Client: The target is a DUF433 domain-containing protein.

Target sequence: MSTTLTDIGTLIVSTPGICGGRPRITGTRMSVMSIAIDYNAGMTVEEILQEFPHLNLGQIYAALTYYHVNKFSIDQEITAYYEECDRLEKEQLNSLLASALKTKINPLLYKNKGVKDSSKN

Starting minibinder: SELYRIFKGKDPYDPKLFGMAAVELKSQKKQGVPVEELKALIRKVERQLPEFDDDFFTFLRHMVN

This is the structural model for those sequences.
Amino acid sequence: MSTTLTDIGTLIVSTPGICGGRPRITGTRMSVMSIAIDYNAGMTVEEILQEFPHLNLGQIYAALTYYHVNKFSIDQEITAYYEECDRLEKEQLNSLLASALKTKINPLLYKNKGVKDSSKN
Amino acid sequence: SELYRIFKGKDPYDPKLFGMAAVELKSQKKQGVPVEELKALIRKVERQLPEFDDDFFTFLRHMVN
């Protein structure tokens, strides 16, 4: 064999049931999507390393390389995840409104103040 | 912390957890907690819950902006 595969491609894996099957840094639950979001928001690689000290530069650069090679697909994942997060927040607010109407507690106070029931849920 | 209490002992894939956390964090922000303090809290909780995917906490950090 005149061509030998290198091990750099093993730094990123996809596993059903971990990160929703999305690409992640091998040995972690840190997805490529998460690194890409922080990086695109203006964090430097050095800042990401400082925030996640269990990572190393090779892992962060591998995630960013994978992102840029697969940018269209990962940008779609990011959009879909934001939409799902917004939906989940709205579901929680609706649930709190329904509960507050049953007990006559102001639901806007809960949204703004984190209403604390004495019984603790 | 109240944020940690939401997740402690829960199924990481329970679909209600994200909404509960988002509402709690936005309530704390409305009460005057600085955004950088909220982000630090989220990162601290993330480190305490290695069974959770980091995507979950990344989106929470960007929601408090």

Consultant: All structures and binding effects here are computed predictions, not experimental measurements.

Client: What does F59S do in the binder's fourth helix?

Consultant: It ranks about level with the start, which remains the running best. Phenylalanine lies against target M33, I37, Y81, Y82 and C85, while serine keeps only Y81. Binder H62 also trades its hydrogen bond to target D38 for contact with Y82. The ring's broad contact apparently brings little net benefit.

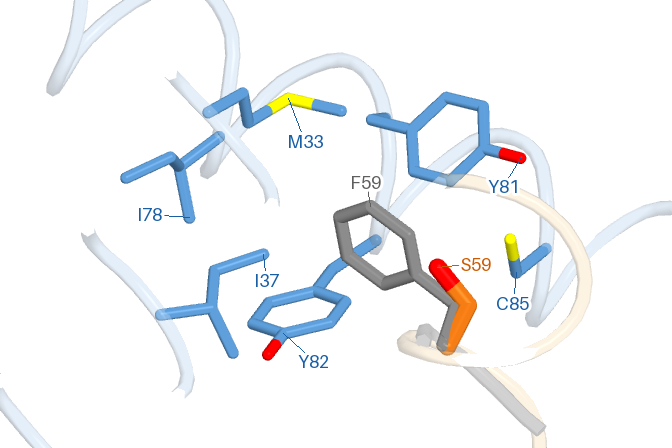
F59S beside target M33, I37, Y81, Y82 and C85, with the old side chain gray, the new orange and target residues blue. Here and below, any dashes link polar atoms that lie close in one sampled model; the discussion ignores those that don't recur across predictions.

Client: And D55S, in the same helix?

Consultant: This mutant scores below the running best. Aspartate forms a salt bridge with target R22 and hydrogen bonds to S31 and S34. Serine hydrogen bonds to R22 and S31, but a neutral hydroxyl probably cannot replace the charge pairing.

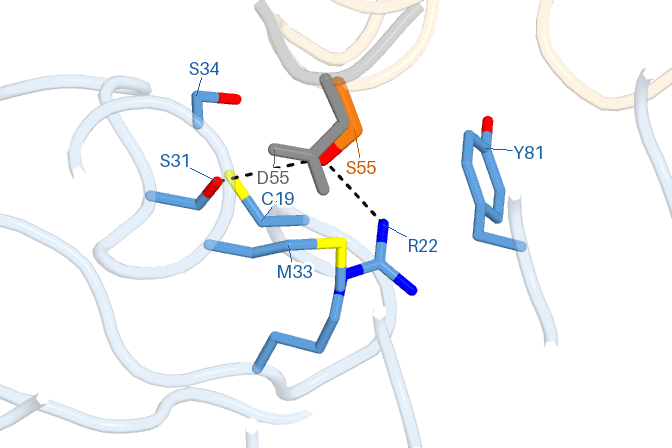
D55S with target R22, S31 and S34.

Client: What about D53V, in the loop before that helix?

Consultant: It ranks worse. Aspartate pairs with target R29 and hydrogen bonds to the backbone of C19. Nonpolar valine can do neither and only grazes R29. The backbone hydrogen bond between binder D54 and target R29 goes too.

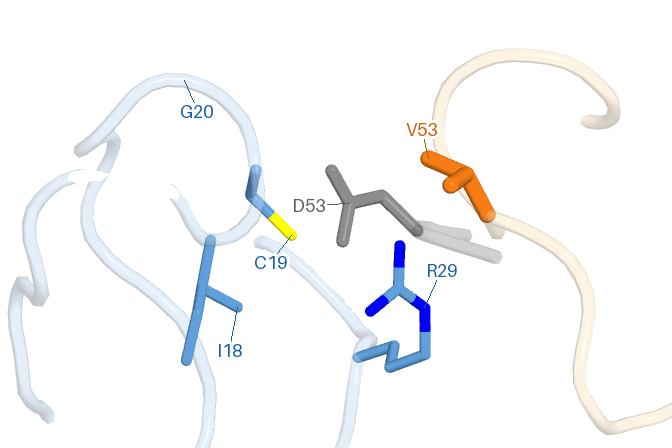
D53V with target C19 and R29.

Client: How does K26E fare in the second helix?

Consultant: The mutation is predicted to destabilize the complex. Lysine rests against target E89 in a salt bridge. Glutamate puts negative charge beside that acid, likely turning attraction into repulsion.

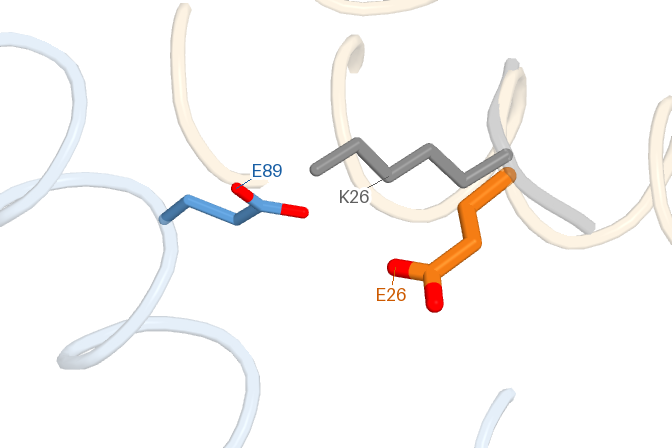
K26E beside target E89.

Client: Back in the loop, what does D53E do?

Consultant: It underperforms the running best in silico. Glutamate keeps the contacts with target C19, but its salt bridge moves from R29 to R22, and binder D54 loses its backbone bond to target R29. Side-chain length seems to matter here as well as charge.

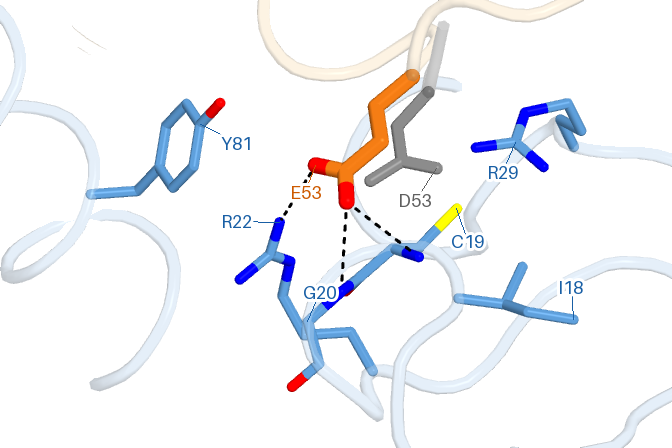
D53E with target C19, R22 and R29.

Client: And D55A?

Consultant: This mutant ranks far worse. Alanine retains contact with target Y81 and a backbone hydrogen bond to S34, but its methyl group offers nothing to R22 or S31. Nearby, binder D53 switches from target R29 to R22, and binder Y13 releases R29, suggesting that the disruption spreads through the polar network.

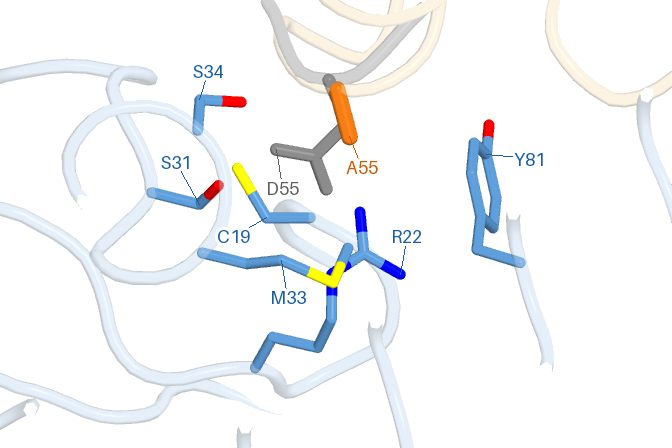
D55A with target R22, S31, S34 and Y81.

Client: What happens with H62Y, further along the fourth helix?

Consultant: It scores below the running best. Histidine sits against target I37 and hydrogen bonds to D38, whereas tyrosine leans on Y82. The binder shifts, gaining some contacts and shedding others, perhaps because the larger ring does not fit histidine's place.

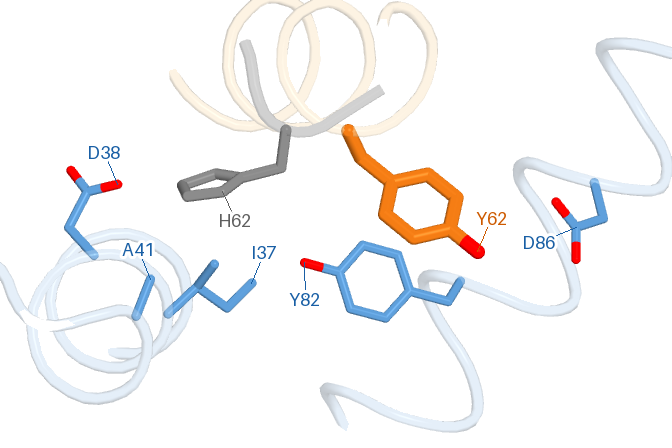
H62Y with target I37, D38 and Y82.

Client: How about R43K, in the third helix?

Consultant: The ranking is essentially unchanged, so the mutation is not kept. Lysine loses arginine's packing against target E51 but preserves the salt bridge, which suggests that either positive side chain serves.

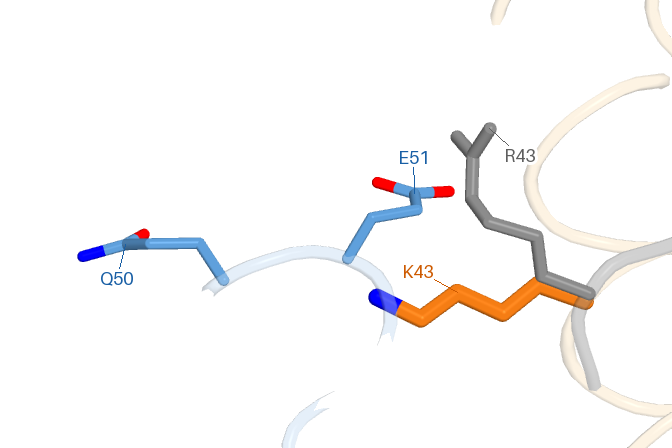
R43K near target Q50 and E51.

Client: What does the binder loop mutation F52V do?

Consultant: It ranks worse. Both side chains only brush target R29, so the contacts do not explain the drop.

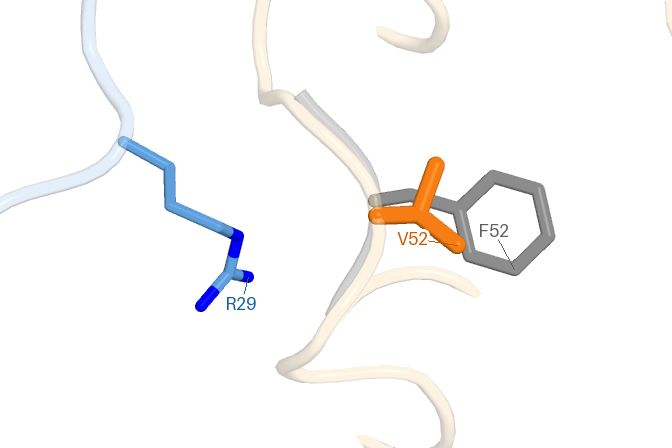
Binder mutation F52V near target R29.

Client: And D55N?

Consultant: Asparagine is predicted to destabilize the complex. It resembles aspartate in shape and still hydrogen bonds to target S31 and S34, but loses the R22 salt bridge and the contact with M33. That points to negative charge as an important feature of this position.

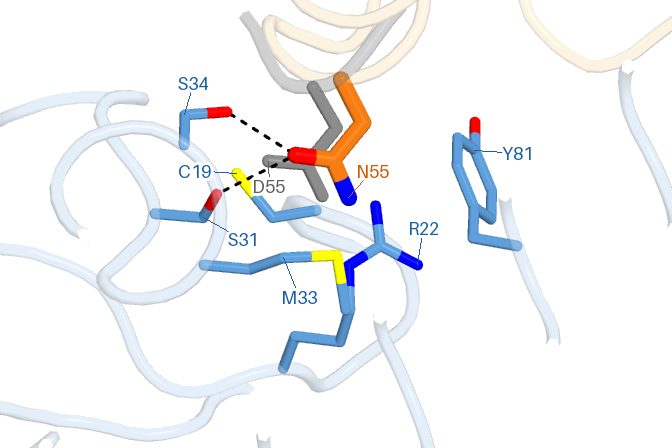
D55N with target R22, S31, M33 and S34.

Client: What about G19Y, in the binder's second helix?

Consultant: It scores far below the running best. Glycine lies just within reach of target L88, E89 and Q92. With tyrosine, the binder has no reliable predicted placement, so its contacts cannot be described. A lack of room for the side chain is a plausible cause.

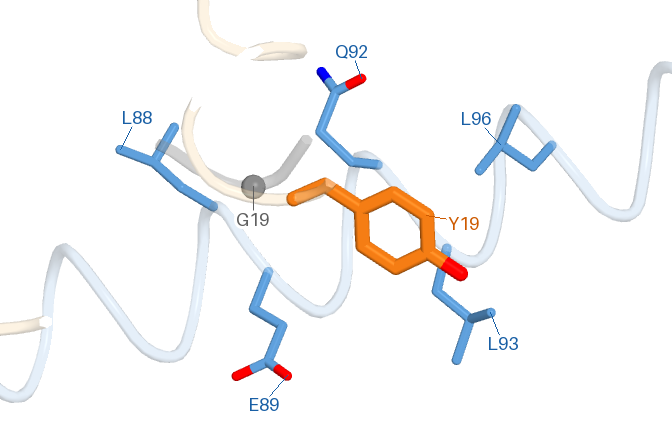
G19Y with target L88, E89 and Q92.

Client: How does D55E fare?

Consultant: This mutant outperforms the start in silico and becomes the running best. Glutamate keeps the salt bridge to target R22, the hydrogen bond to S31 and the contact with Y81, and reaches C19 while giving up S34 and M33. Binder H62 and M63 gain contact with target Y82 and C85, respectively. The same charge on a longer side chain appears to suit this site.

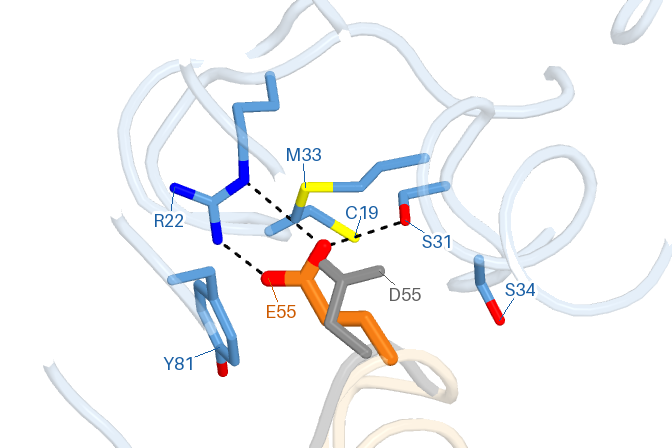
D55E with target C19, R22, S31 and Y81.

Client: With D55E carried forward, what does H62W do?

Consultant: It ranks worse than the new running best. Tryptophan touches target Y82 but loses histidine's contact with I37 and hydrogen bond to D38. As with tyrosine, a bigger aromatic surface seems a poor exchange for that polar interaction.

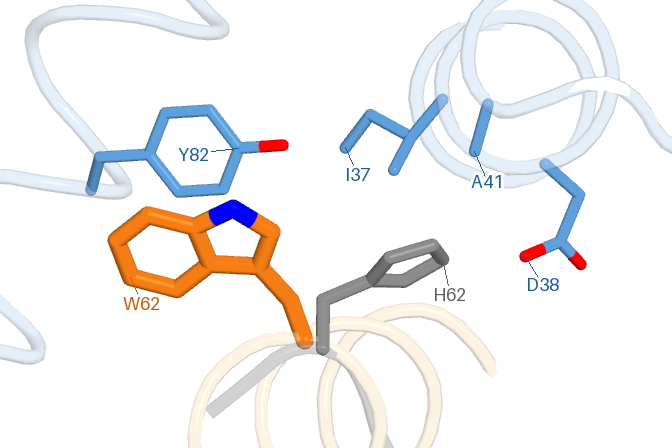
H62W with target I37, D38 and Y82.

Client: And D53A?

Consultant: The mutation is predicted to destabilize the complex greatly. Alanine makes no lasting target contact, leaving both C19 and R29. Binder Y13 and D54 also lose their hydrogen bonds to target R29, so aspartate may help hold that arginine in place for its other partners.

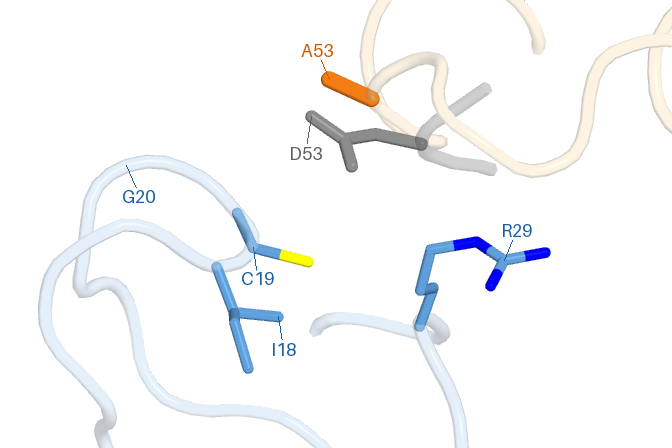
D53A with target C19 and R29.

Client: What happens with G19A?

Consultant: It underperforms in silico by a wide margin. The added methyl group meets target L88 and Q92, but other contacts vanish: binder F18 with target L88, binder E55 with target Y81, and binder F59 with target C85. Even this small group may wedge the surfaces apart.

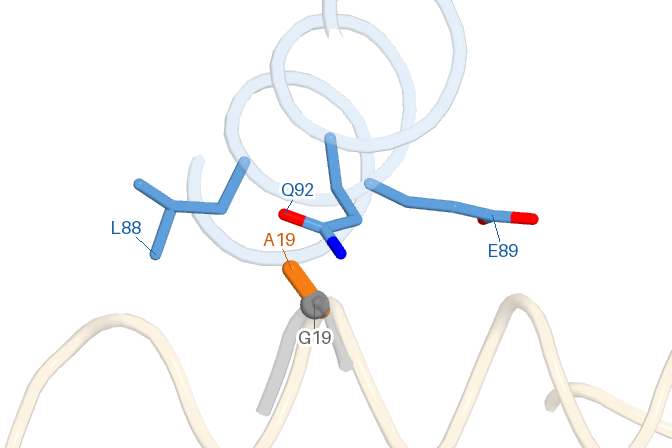
G19A with target L88, E89 and Q92.

Client: And G19L?

Consultant: Leucine ranks far worse than the running best's glycine, and no dependable binding arrangement emerges. Together with tyrosine and alanine, it suggests that the helix approaches the target too closely here to carry a side chain.

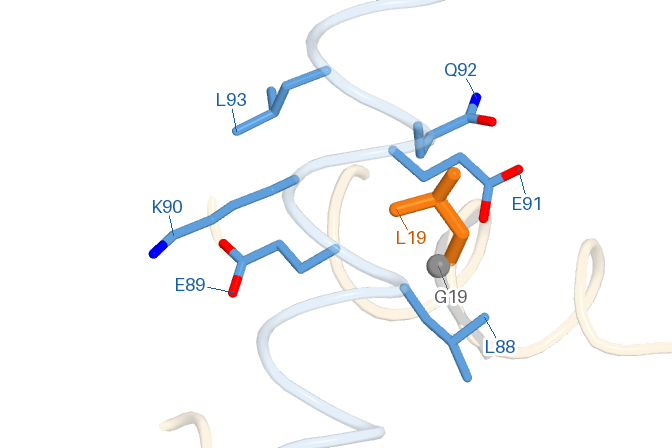
G19L laid onto the earlier design's pose, near target L88, E89 and Q92.

Client: What about P15A, in the loop before the second helix?

Consultant: This mutant scores far below the running best. Proline only skims target L88, and the alanine mutant cannot be placed with confidence, so contacts explain little. Proline restricts the backbone and may keep the loop in a suitable shape.

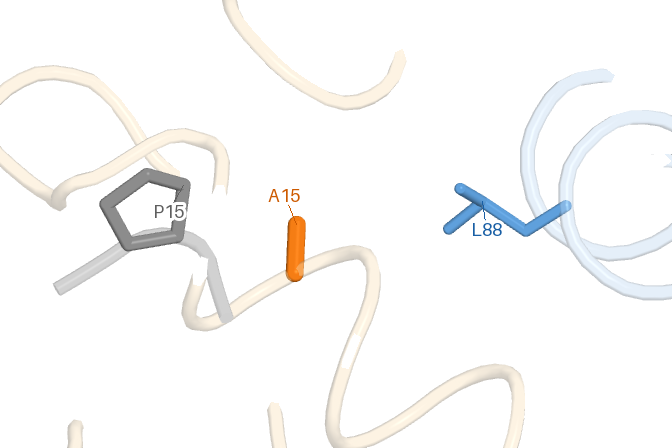
P15A near target L88.

Client: How does F59V fare?

Consultant: It ranks far better and becomes the running best. Valine keeps contact with target Y81, Y82 and C85 while giving up M33 and I37. Binder E55 now reaches target M33, although binder H62 loses target Y82 and binder M63 loses target C85 and E89. Since serine only matches phenylalanine, a reasonable inference is that valine relieves crowding while keeping nonpolar contact that serine lacks.

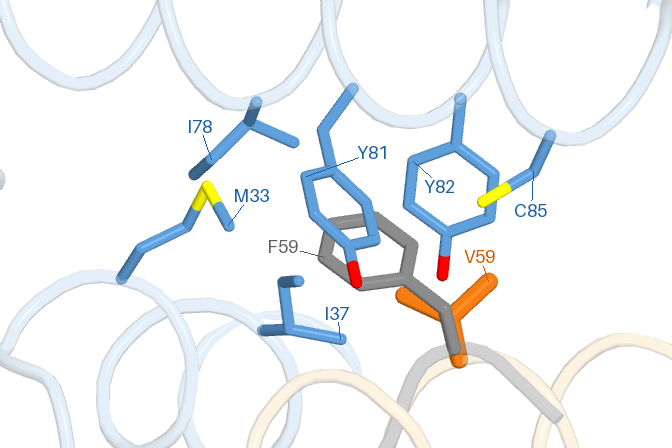
F59V with target M33, I37, Y81, Y82 and C85.

Client: Which design is best overall?

Consultant: The one carrying D55E and F59V, which ranks far better than the start and has a confidently predicted interface.

Final sequence: SELYRIFKGKDPYDPKLFGMAAVELKSQKKQGVPVEELKALIRKVERQLPEFDDEFFTVLRHMVN

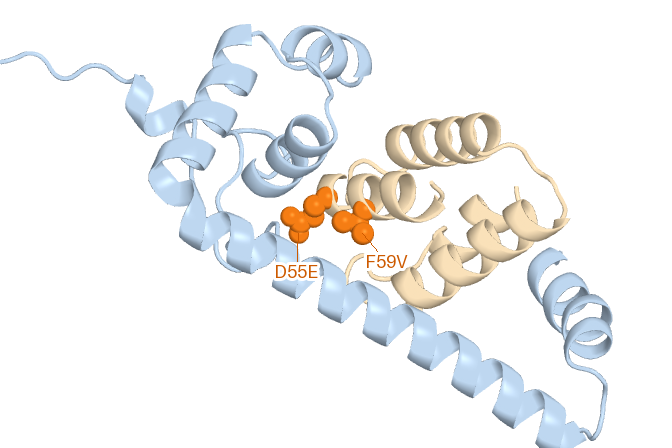
The whole final complex, with the target pale blue, the binder pale orange and the D55E and F59V side chains as orange spheres.

Client: What does this target want from a binder?

Consultant: The predictions favor acids of the right length facing the target's loop arginines: aspartate at binder position 53 for R29, and glutamate at 55 for R22. At binder position 59, they favor compact, nonpolar valine against target Y81, Y82 and C85. The target's acids are best matched by binder K26 opposite E89, arginine or lysine at 43 opposite E51, and histidine at 62 opposite D38.

Binder Y13, D54, T58 and R61 add polar contacts in the modelled complex, and F18, A22 and V23 add packing, though no mutant tests them.

The predictions also favor keeping binder G19, P15 and F52, despite how lightly they touch the target. They argue against adding a side chain at 19, removing the charge at 53 or 55, placing an acid at 26, or enlarging the ring at 62.